Substitutions in a nanobody designed against a Jiangella FCD domain-containing protein

Target, an FCD domain-containing protein from Jiangella (possibly one domain of it): MSTPDALPHPLGTLFADILAARAERRRQAAQKVFDPGAQGAALRESLRALEAYAEALERRRWPVPRQIQQDIRLHRALCQVLRH

Starting nanobody (VHH): QVKLEESGGGLVQAGGSLRLSCAASGRTLSLDVVGWFRQTPGKERELVAAIFWGGRSTHYADSVKGRFTISRDNAKSTVYLQMNSLKPEDTAVYYCAAIISDLGGSYWGPGTQVTVSS

The two are predicted to dock like this:
């Protein structure tokens, strides 16, 4: 898929959300003042964006790339421990 | 292109120690979040320890707290899991996994076997 079709949530927009979440996580990691709440929130937002993209692919009956699947598994495990 | 690889596994007697290493191959990278997981046959992978945000925050599973220590070297390309006071229940395949923000994704190693004999 190089360009998403006209859908309520175009794939290009959903993929851009993944990139934005990665950029925010990188920004939080570079902060001089450690803020575990904001960094945890950025990780959770990455997970939400990844899952939304994967769901959109599944609704089109397209395979979810292995990298996205691996991302989701790792993010889920890490987010679970940060909820404590 | 980029791969994670675990090393340091093996057979050890209960009460002993092992040090696992997780290194990124290909080039030196900033590992923003690294987790060590373990898996026994028939079970899901369990998070054992994690080190977040350049070492500012760590997490340990209750079953290993006080016995295992996660750390990273100054080069930021290698993460270690020091495992002390090992018990037979620690027997598993240990995996490292990392989020590497420079590359925009996550990566898993192939795993290393740890066997603790009684």
């Amino acid at each position: 898929m190089s360009t998403p079709d006209a859908l309520p949530h175009p794939l290009g927009t959903l993929f851009a959300d993944i990139l934005a979440a990665r950029a925010e996580r990188r920004r939080q990691a570079a902060q001089k003042v450690f803020d575990p709440g904001a960094q945890g929130a950025a990780l959770r937002e990455s997970l939400r964006a990844l899952e939304a993209y994967a769901e959109a692919l599944e609704r089109r009956r397209w395979p979810v790339p292995r990298q996205i699947q691996q991302d989701i598994r790792l993010h889920r495990a890490l987010c679970q421990v940060l909820r404590h | 292109q980029v791969k994670l690889e675990e090393s340091g596994g093996g057979l050890v007697q209960a009460g002993g120690s092992l040090r696992l290493s997780c290194a990124a191959s290909g080039r030196t990278l900033s590992l923003d979040v690294v987790g060590w997981f373990r898996q026994t046959p028939g079970k899901e992978r369990e998070l054992v320890a994690a080190i977040f945000w350049g070492g500012r925050s760590t997490h340990y599973a209750d079953s290993v707290k006080g016995r295992f220590t996660i750390s990273r070297d100054n080069a930021k390309s290698t993460v270690y899991l020091q495992m002390n006071s090992l018990k037979p229940e620690d027997t598993a395949v240990y995996y490292c996994a990392a989020i590497i923000s420079d590359l925009g994704g996550s990566y898993w190693g192939p795993g290393t076997q740890v066997t603790v004999s009684s």

The site is mostly helical. Target Leu74, Ala77, Leu78, Val81 and Leu82 form a hydrophobic stripe, with polar Gln67 and Asp71 at one end. The target also presents basic Arg22, Arg25 and Arg26, and Phe34 in a loop. The nanobody meets this surface with its framework and its binding loops, CDR1, CDR2 and CDR3.

All structures and outcomes here are a model's predictions, unverified by experiment. Each trial makes substitutions in the reference, the best nanobody so far, and is compared with it. Numbering is sequential along each chain, not by an antibody scheme.

Trial 1. What does p.Ser57Asp + p.Ser106Gln do?

Result: The pair is predicted to be severely damaging, and the starting design remains the reference. There, binder Ser57 has no lasting target contact, while Ser106 in CDR3 hydrogen-bonds to target Gln67 and Asp71 and rests against Leu74. Glutamine may be too long for this spot, but the variant cannot be placed reliably.

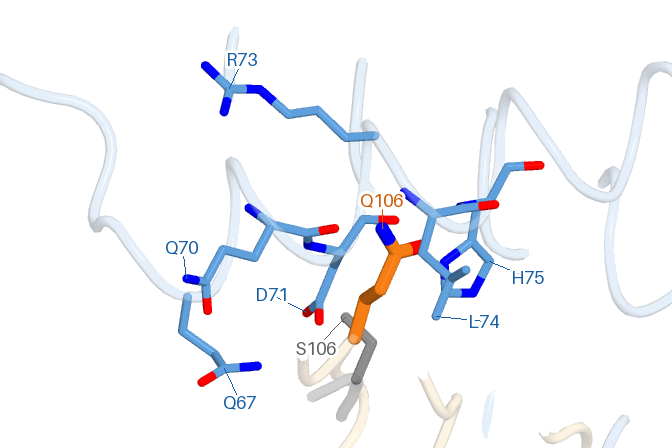
The p.Ser106Gln variant is overlaid on the reference pose near target Gln67, Asp71 and Leu74, with the old side chain gray, the new one orange and target residues blue. Dashes in these pictures mark polar contacts in a single prediction; only those that persist from model to model count as bonds in the text.

Trial 2. How does p.Asp102Pro + p.Gly104Ser + p.Ser106Asn fare?

Result: It is computed to be highly unfavorable, with no dependable binding mode. In the reference, the backbone of binder Gly104 hydrogen-bonds to target Arg22. Adding proline and removing glycine could restrict the shape of CDR3, although the loss of Ser106 may matter as much.

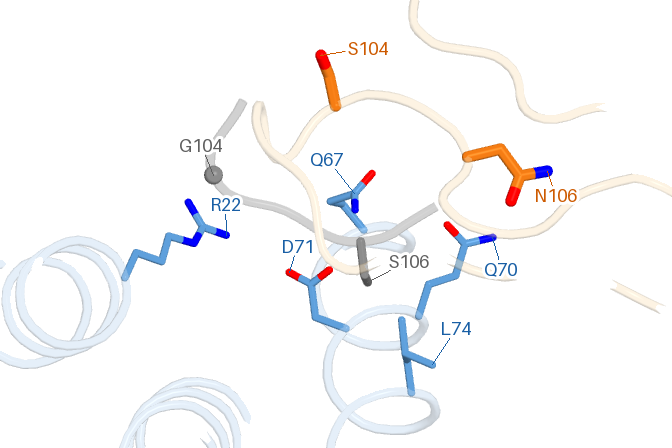
The substitutions p.Ser106Asn + p.Gly104Ser are overlaid on the reference pose beside target Arg22, Gln67 and Asp71.

Trial 3. What follows from p.Phe52Tyr + p.Trp53Leu?

Result: The pair is predicted to diminish binding sharply, leaving the pose uncertain. In the reference CDR2, Phe52 covers target Leu78, Val81 and Leu82, while binder Trp53 meets target Phe34 and Leu82 and hydrogen-bonds to Gln39. A leucine side chain cannot make that bond, and tyrosine's hydroxyl may suit the hydrophobic stripe poorly.

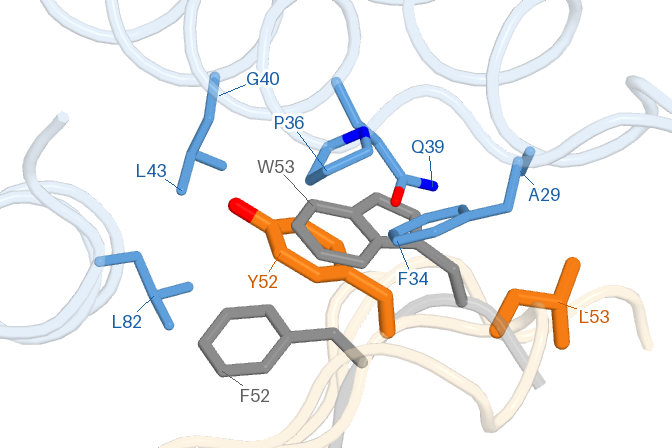
The substitutions p.Trp53Leu + p.Phe52Tyr appear with target Phe34, Gln39 and Leu82.

Trial 4. What is the effect of p.Trp53His + p.Ile99Phe + p.Ser106Met?

Result: The set is predicted to be very harmful, and no trustworthy complex emerges. Binder Ile99 normally lies against target Leu74, His75 and Leu78. A ring might crowd that space, but the hydrogen-bonding side chains at binder positions 53 and 106 change too.

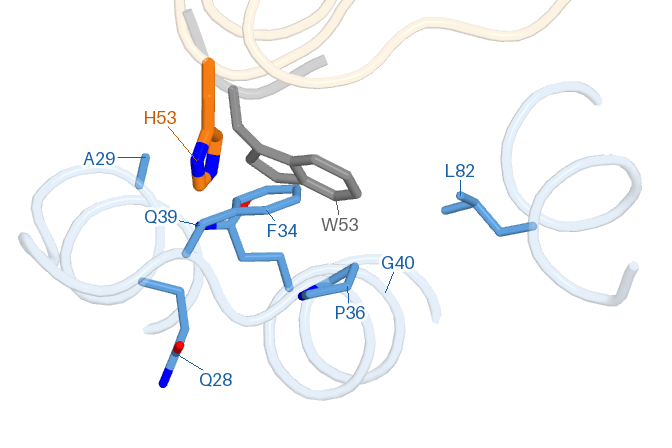
The p.Trp53His substitution is overlaid on the reference pose near target Phe34, Gln39 and Leu82.

Trial 5. How does p.Arg56Phe + p.Ile99Trp + p.Ser106His compare?

Result: It is computed to be strongly unfavorable. In the reference, binder Arg56 leans on target Phe34, and binder Ile99 and Ser106 both touch target Leu74. Larger rings around that leucine may not fit, though the variant's placement is too doubtful to tell.

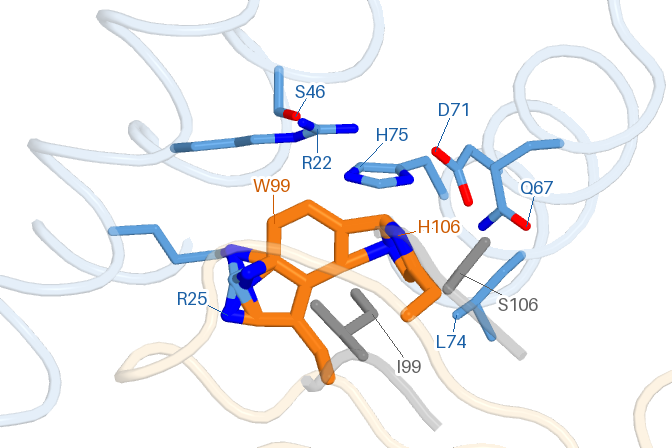
The substitutions p.Ile99Trp + p.Ser106His are shown with target Asp71, Leu74 and His75.

Trial 6. What happens with p.Gly105Tyr + p.Ser106Arg?

Result: The pair is predicted to diminish binding greatly, and its pose is unresolved. Binder Gly105 only grazes target Arg22, Gln67 and Asp71 in the reference. Arginine at 106 could in principle pair with target Asp71, but the added bulk may keep the CDR3 backbone from its hydrogen bonds.

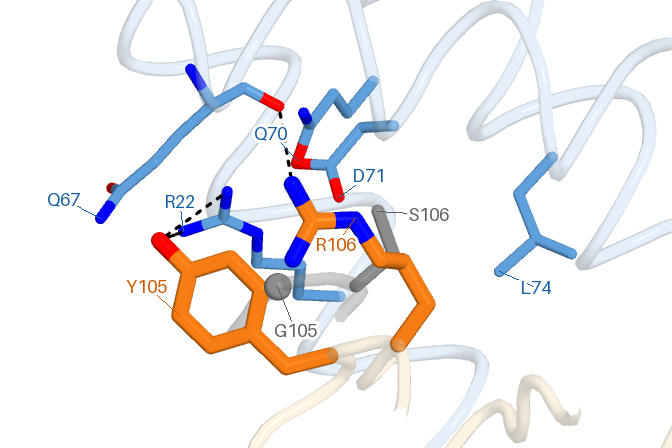
The substitutions p.Ser106Arg + p.Gly105Tyr appear beside target Arg22, Gln67 and Asp71.

Trial 7. What does p.Leu103Glu + p.Gly105Arg do?

Result: The pair is predicted to be advantageous and gives the new reference. Binder Leu103 has no lasting contact, whereas Glu103 brushes the oppositely charged target Arg22. Binder Arg105 settles against target Gln67, despite lying near the like charge of Arg22. Elsewhere, binder Asp32 gains a salt bridge to target Arg25, and binder Ile99 leaves target Leu78. Neither substitution can be credited alone.

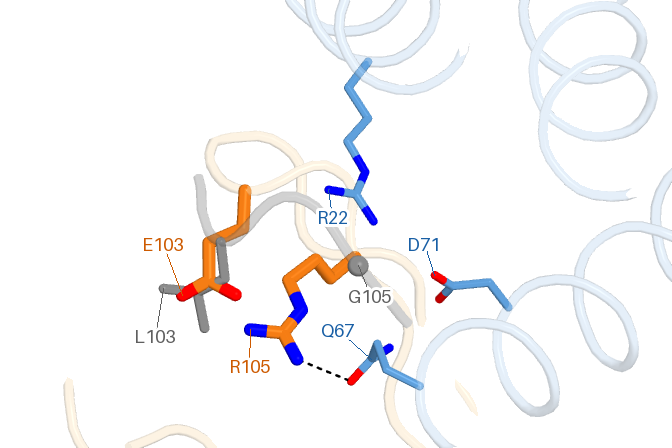
The substitutions p.Gly105Arg + p.Leu103Glu are shown with target Arg22, Gln67 and Asp71.

Trial 8. How does p.Asp32Gln + p.Phe52Met + p.His59Phe fare?

Result: It is predicted to be severely damaging. Neutral binder Gln32 loses the salt bridge to target Arg25, and binder Ile99 also loses its packing against that arginine. Binder Met52 keeps target Leu82 but gives up Leu78 and Val81, while binder Phe59 touches target Val81 as histidine does. The losses at 32 and 52 seem the likelier causes.

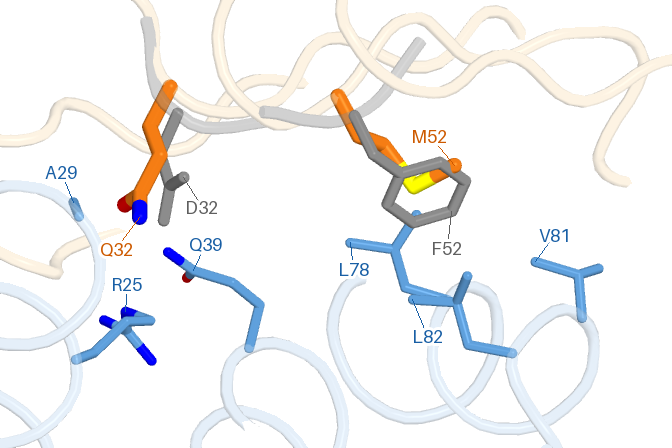
The substitutions p.Phe52Met + p.Asp32Gln appear with target Arg25, Leu78, Val81 and Leu82.

Trial 9. What follows from p.Val33Glu + p.Phe52Leu + p.Tyr107Met?

Result: The set is computed to be favorable and is carried forward. In CDR1, position 33 trades contact with target Leu78 for a salt bridge to Arg25, taking over from binder Asp32. Binder Leu52 holds target Leu78 and Leu82 but not Val81, and binder Ile99 regains target Leu78. Binder position 107 has no persistent contact either way. The new charge pairing plausibly contributes.

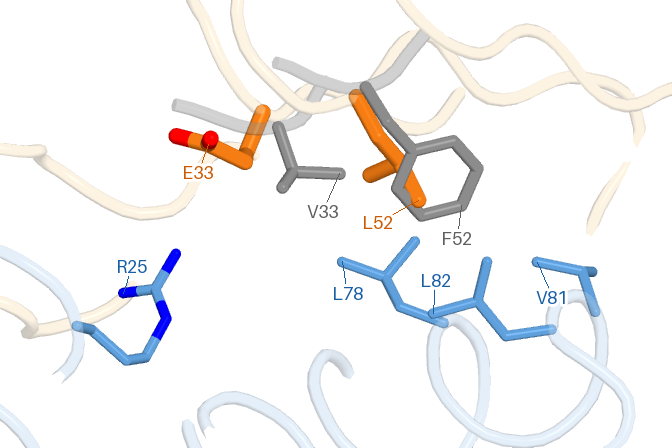
The substitutions p.Phe52Leu + p.Val33Glu are drawn with target Arg25, Leu78, Val81 and Leu82.

Trial 10. What is the effect of p.Glu103Asp + p.Gly104Thr?

Result: The pair is predicted to be very harmful. Binder Asp103 still skims target Arg26 but no longer Arg22, while binder Thr104 presses on target Arg22 and Arg25, where glycine makes only light contact with the target. Binder Ser106 even gains a hydrogen bond to the backbone of target Asp71. These contacts do not explain so large a setback.

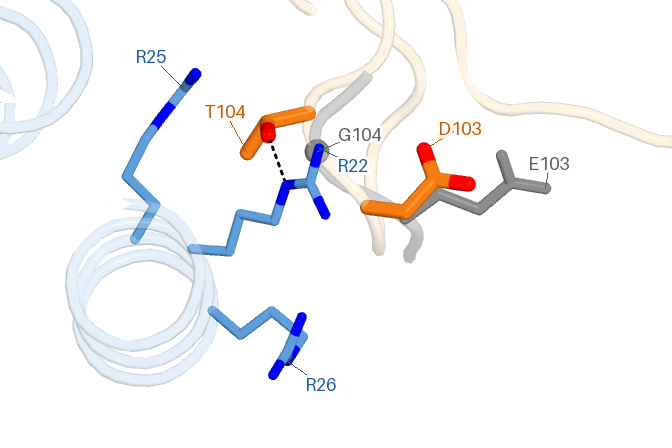
The substitutions p.Gly104Thr + p.Glu103Asp appear beside target Arg22, Arg25 and Arg26.

Trial 11. What happens with p.Ala97Tyr + p.Ile99Pro + p.Ser106Gly?

Result: It is computed to be highly unfavorable, with no credible placement. In the reference, each of these binder positions touches target Leu74. Bulky tyrosine, rigid proline and flexible glycine together may disrupt the fit of CDR3 around it.

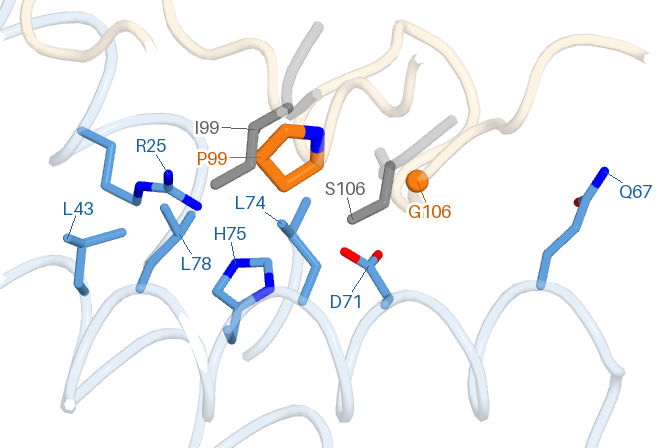
The substitutions p.Ser106Gly + p.Ile99Pro are shown with target Asp71, Leu74, His75 and Leu78.

Trial 12. How does p.Glu103Asp + p.Gly104Thr + p.Ser106Gly compare?

Result: The set is predicted to diminish binding greatly. It differs from trial 10 only by p.Ser106Gly and, unlike that variant, cannot be positioned reliably. In this background, the serine and its bonds to target Asp71 therefore seem to steady the complex.

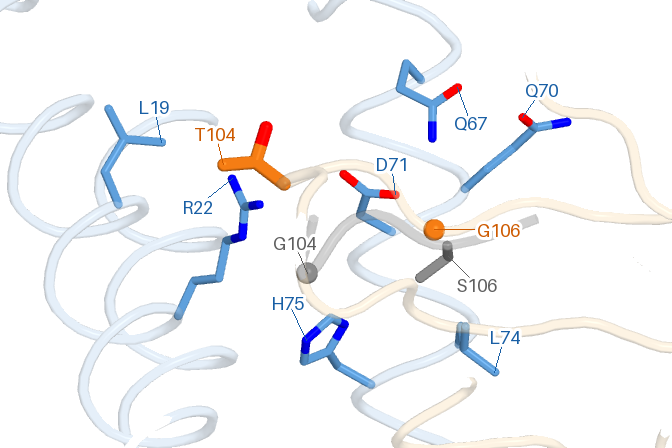
The substitutions p.Ser106Gly + p.Gly104Thr are drawn with target Arg22, Gln67 and Asp71.

Trial 13. What does p.Leu52Phe + p.Ala98Ile do?

Result: The pair is predicted to be harmful. Binder Phe52 recovers target Val81, and binder position 98 only brushes target Leu74 before and after. The contacts offer no clear reason for the decline.

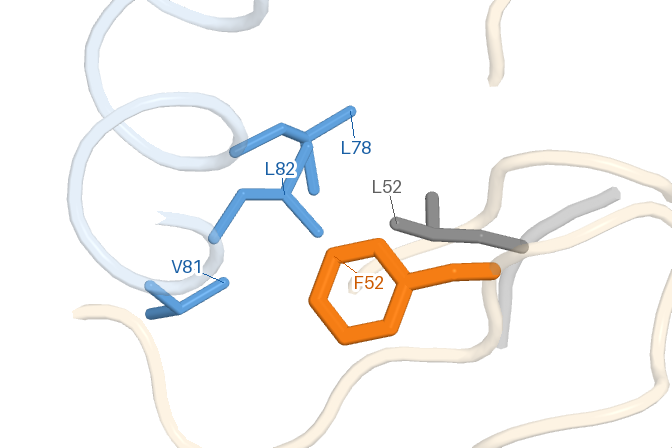
The p.Leu52Phe substitution appears with target Leu78, Val81 and Leu82.

Trial 14. What follows from p.Trp53Tyr + p.Ser106Gly?

Result: It is computed to be unfavorable. Binder Tyr53 preserves tryptophan's contacts with target Phe34, Pro36, Gln39 and Leu82. Binder Gly106 keeps a backbone hydrogen bond to target Asp71, but loses the side-chain bond, the bond to target Gln67 and serine's packing. That thinner anchorage is the more evident explanation.

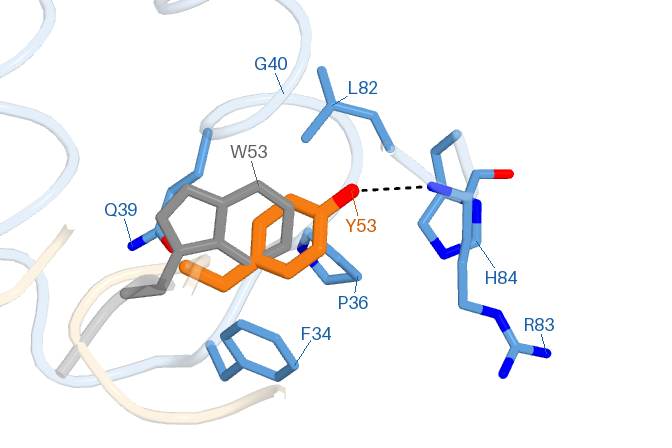
The p.Trp53Tyr substitution is shown with target Phe34, Pro36, Gln39 and Leu82.

Trial 15. How does p.His59Phe + p.Ser106His fare?

Result: The pair is predicted to be severely damaging, and its binding mode is unclear. Binder Phe59 can still reach target Val81 in trial 8, so suspicion falls more on the histidine ring replacing a small serine beside target Asp71.

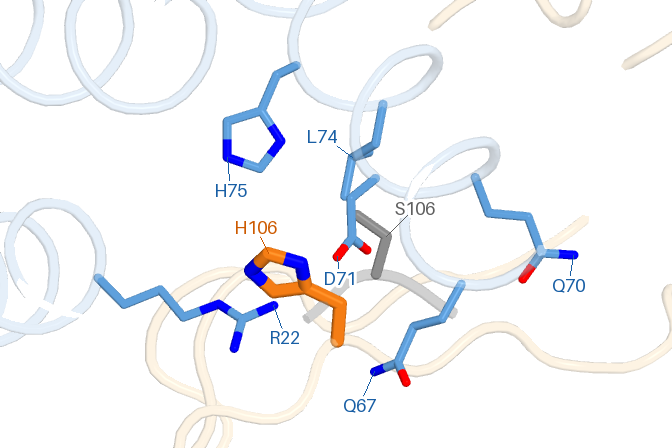
The p.Ser106His substitution is drawn with target Gln67, Asp71 and Leu74.

Trial 16. What is the effect of p.Leu52Ile + p.Arg105Lys + p.Ser106Arg?

Result: It is computed to be strongly unfavorable, without a dependable pose. The substitutions at binder 52, facing target Leu78 and Leu82, and binder 105, facing target Gln67, are conservative. Arginine at 106 is the more drastic change and, as in trial 6, may be too large.

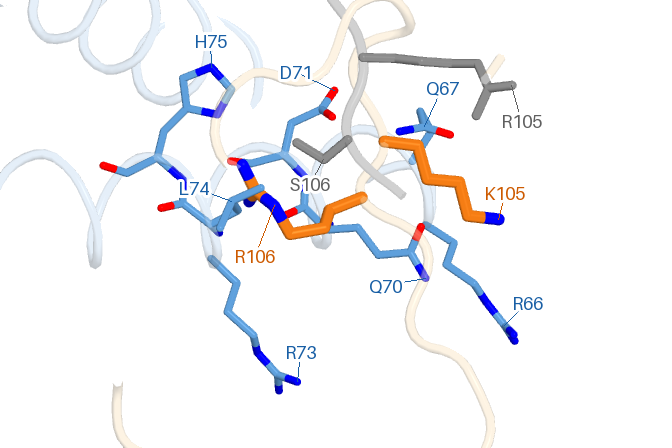
The substitutions p.Ser106Arg + p.Arg105Lys are overlaid on the reference pose near target Gln67, Asp71 and Leu74.

Trial 17. What happens with p.Leu52Phe + p.Arg105Gly?

Result: The pair is predicted to diminish binding. Binder Phe52 again adds target Val81, but binder Gly105 gives up target Gln67, and binder Ser106 slips off target Leu74. The arginine may help seat this stretch of CDR3.

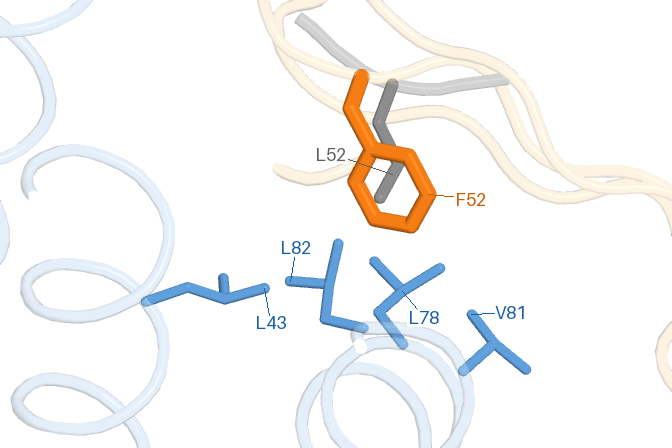
The p.Leu52Phe substitution appears with target Leu43, Leu78, Val81 and Leu82.

Trial 18. How does p.Leu52Phe + p.Trp53Arg compare?

Result: The pair is predicted to boost binding and becomes the reference. Binder Phe52 regains target Val81. Binder Arg53 leaves target Phe34, Pro36, Gln39 and Leu82 to rest on Ala29 and hydrogen-bond to the backbone of Arg25, despite their like charges. Binder Asp32 renews its salt bridge to target Arg25 and binder Glu33 reaches target Leu78, while binder Ile99 loses its packing against both. Since p.Leu52Phe also occurs in unfavorable variants, the gain may depend on Arg53 or on the combination.

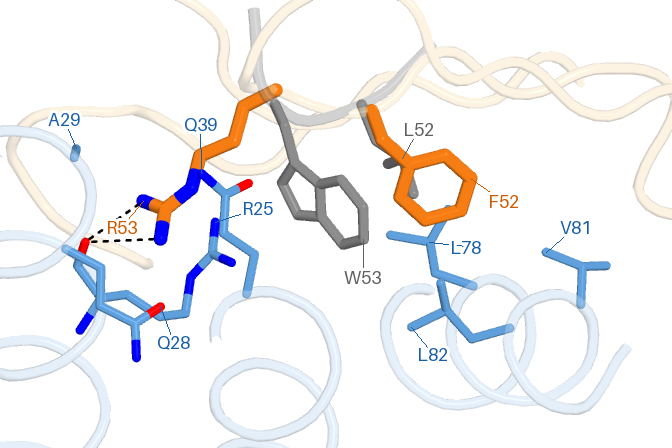
The substitutions p.Trp53Arg + p.Leu52Phe are shown with target Arg25, Ala29, Leu78 and Val81.

The best design overall comes from trial 18 and carries p.Val33Glu + p.Trp53Arg + p.Leu103Glu + p.Gly105Arg + p.Tyr107Met. It is computed to be far more favorable than the start, with a confidently modelled interface.

Final nanobody: QVKLEESGGGLVQAGGSLRLSCAASGRTLSLDEVGWFRQTPGKERELVAAIFRGGRSTHYADSVKGRFTISRDNAKSTVYLQMNSLKPEDTAVYYCAAIISDEGRSMWGPGTQVTVSS

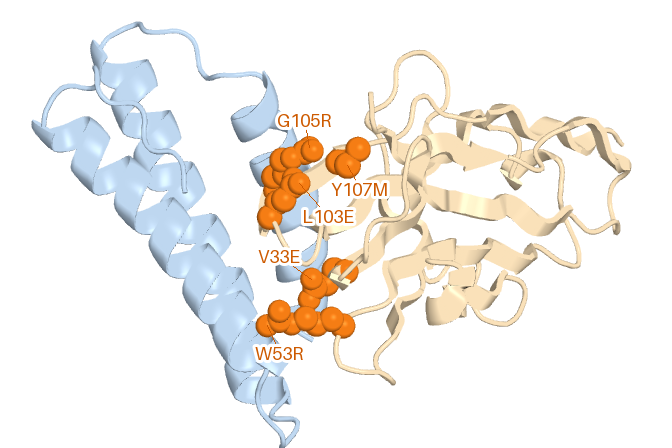
The whole final complex is shown with the target pale blue, the binder pale orange and the side chains that differ from the start as orange spheres.

The predictions favor a binder that covers the target's hydrophobic stripe with mostly nonpolar and aromatic side chains. Binder Phe37, Ala97 and Trp108 surround target Leu74, binder Leu47 and His59 meet target Val81, and binder Phe52 spans target Leu78, Val81 and Leu82, although leucine can also serve at 52.

Toward the target's basic patch, they favor acidic side chains, with binder Asp32 and Glu33 both bridging to target Arg25. Arginine can still fit nearby when it has contacts of its own, as binder Arg53 does with the target backbone and binder Arg105 with target Gln67.

At target Gln67 and Asp71, they favor the small, hydrogen-bonding binder Ser106, with binder Gly104 offering its backbone to target Arg22. Every variant replacing either residue is predicted to lose ground, though always alongside other substitutions. The predictions argue against enlarging or removing the serine side chain, adding one at 104 and, more tentatively, placing an aromatic ring or proline at binder position 99.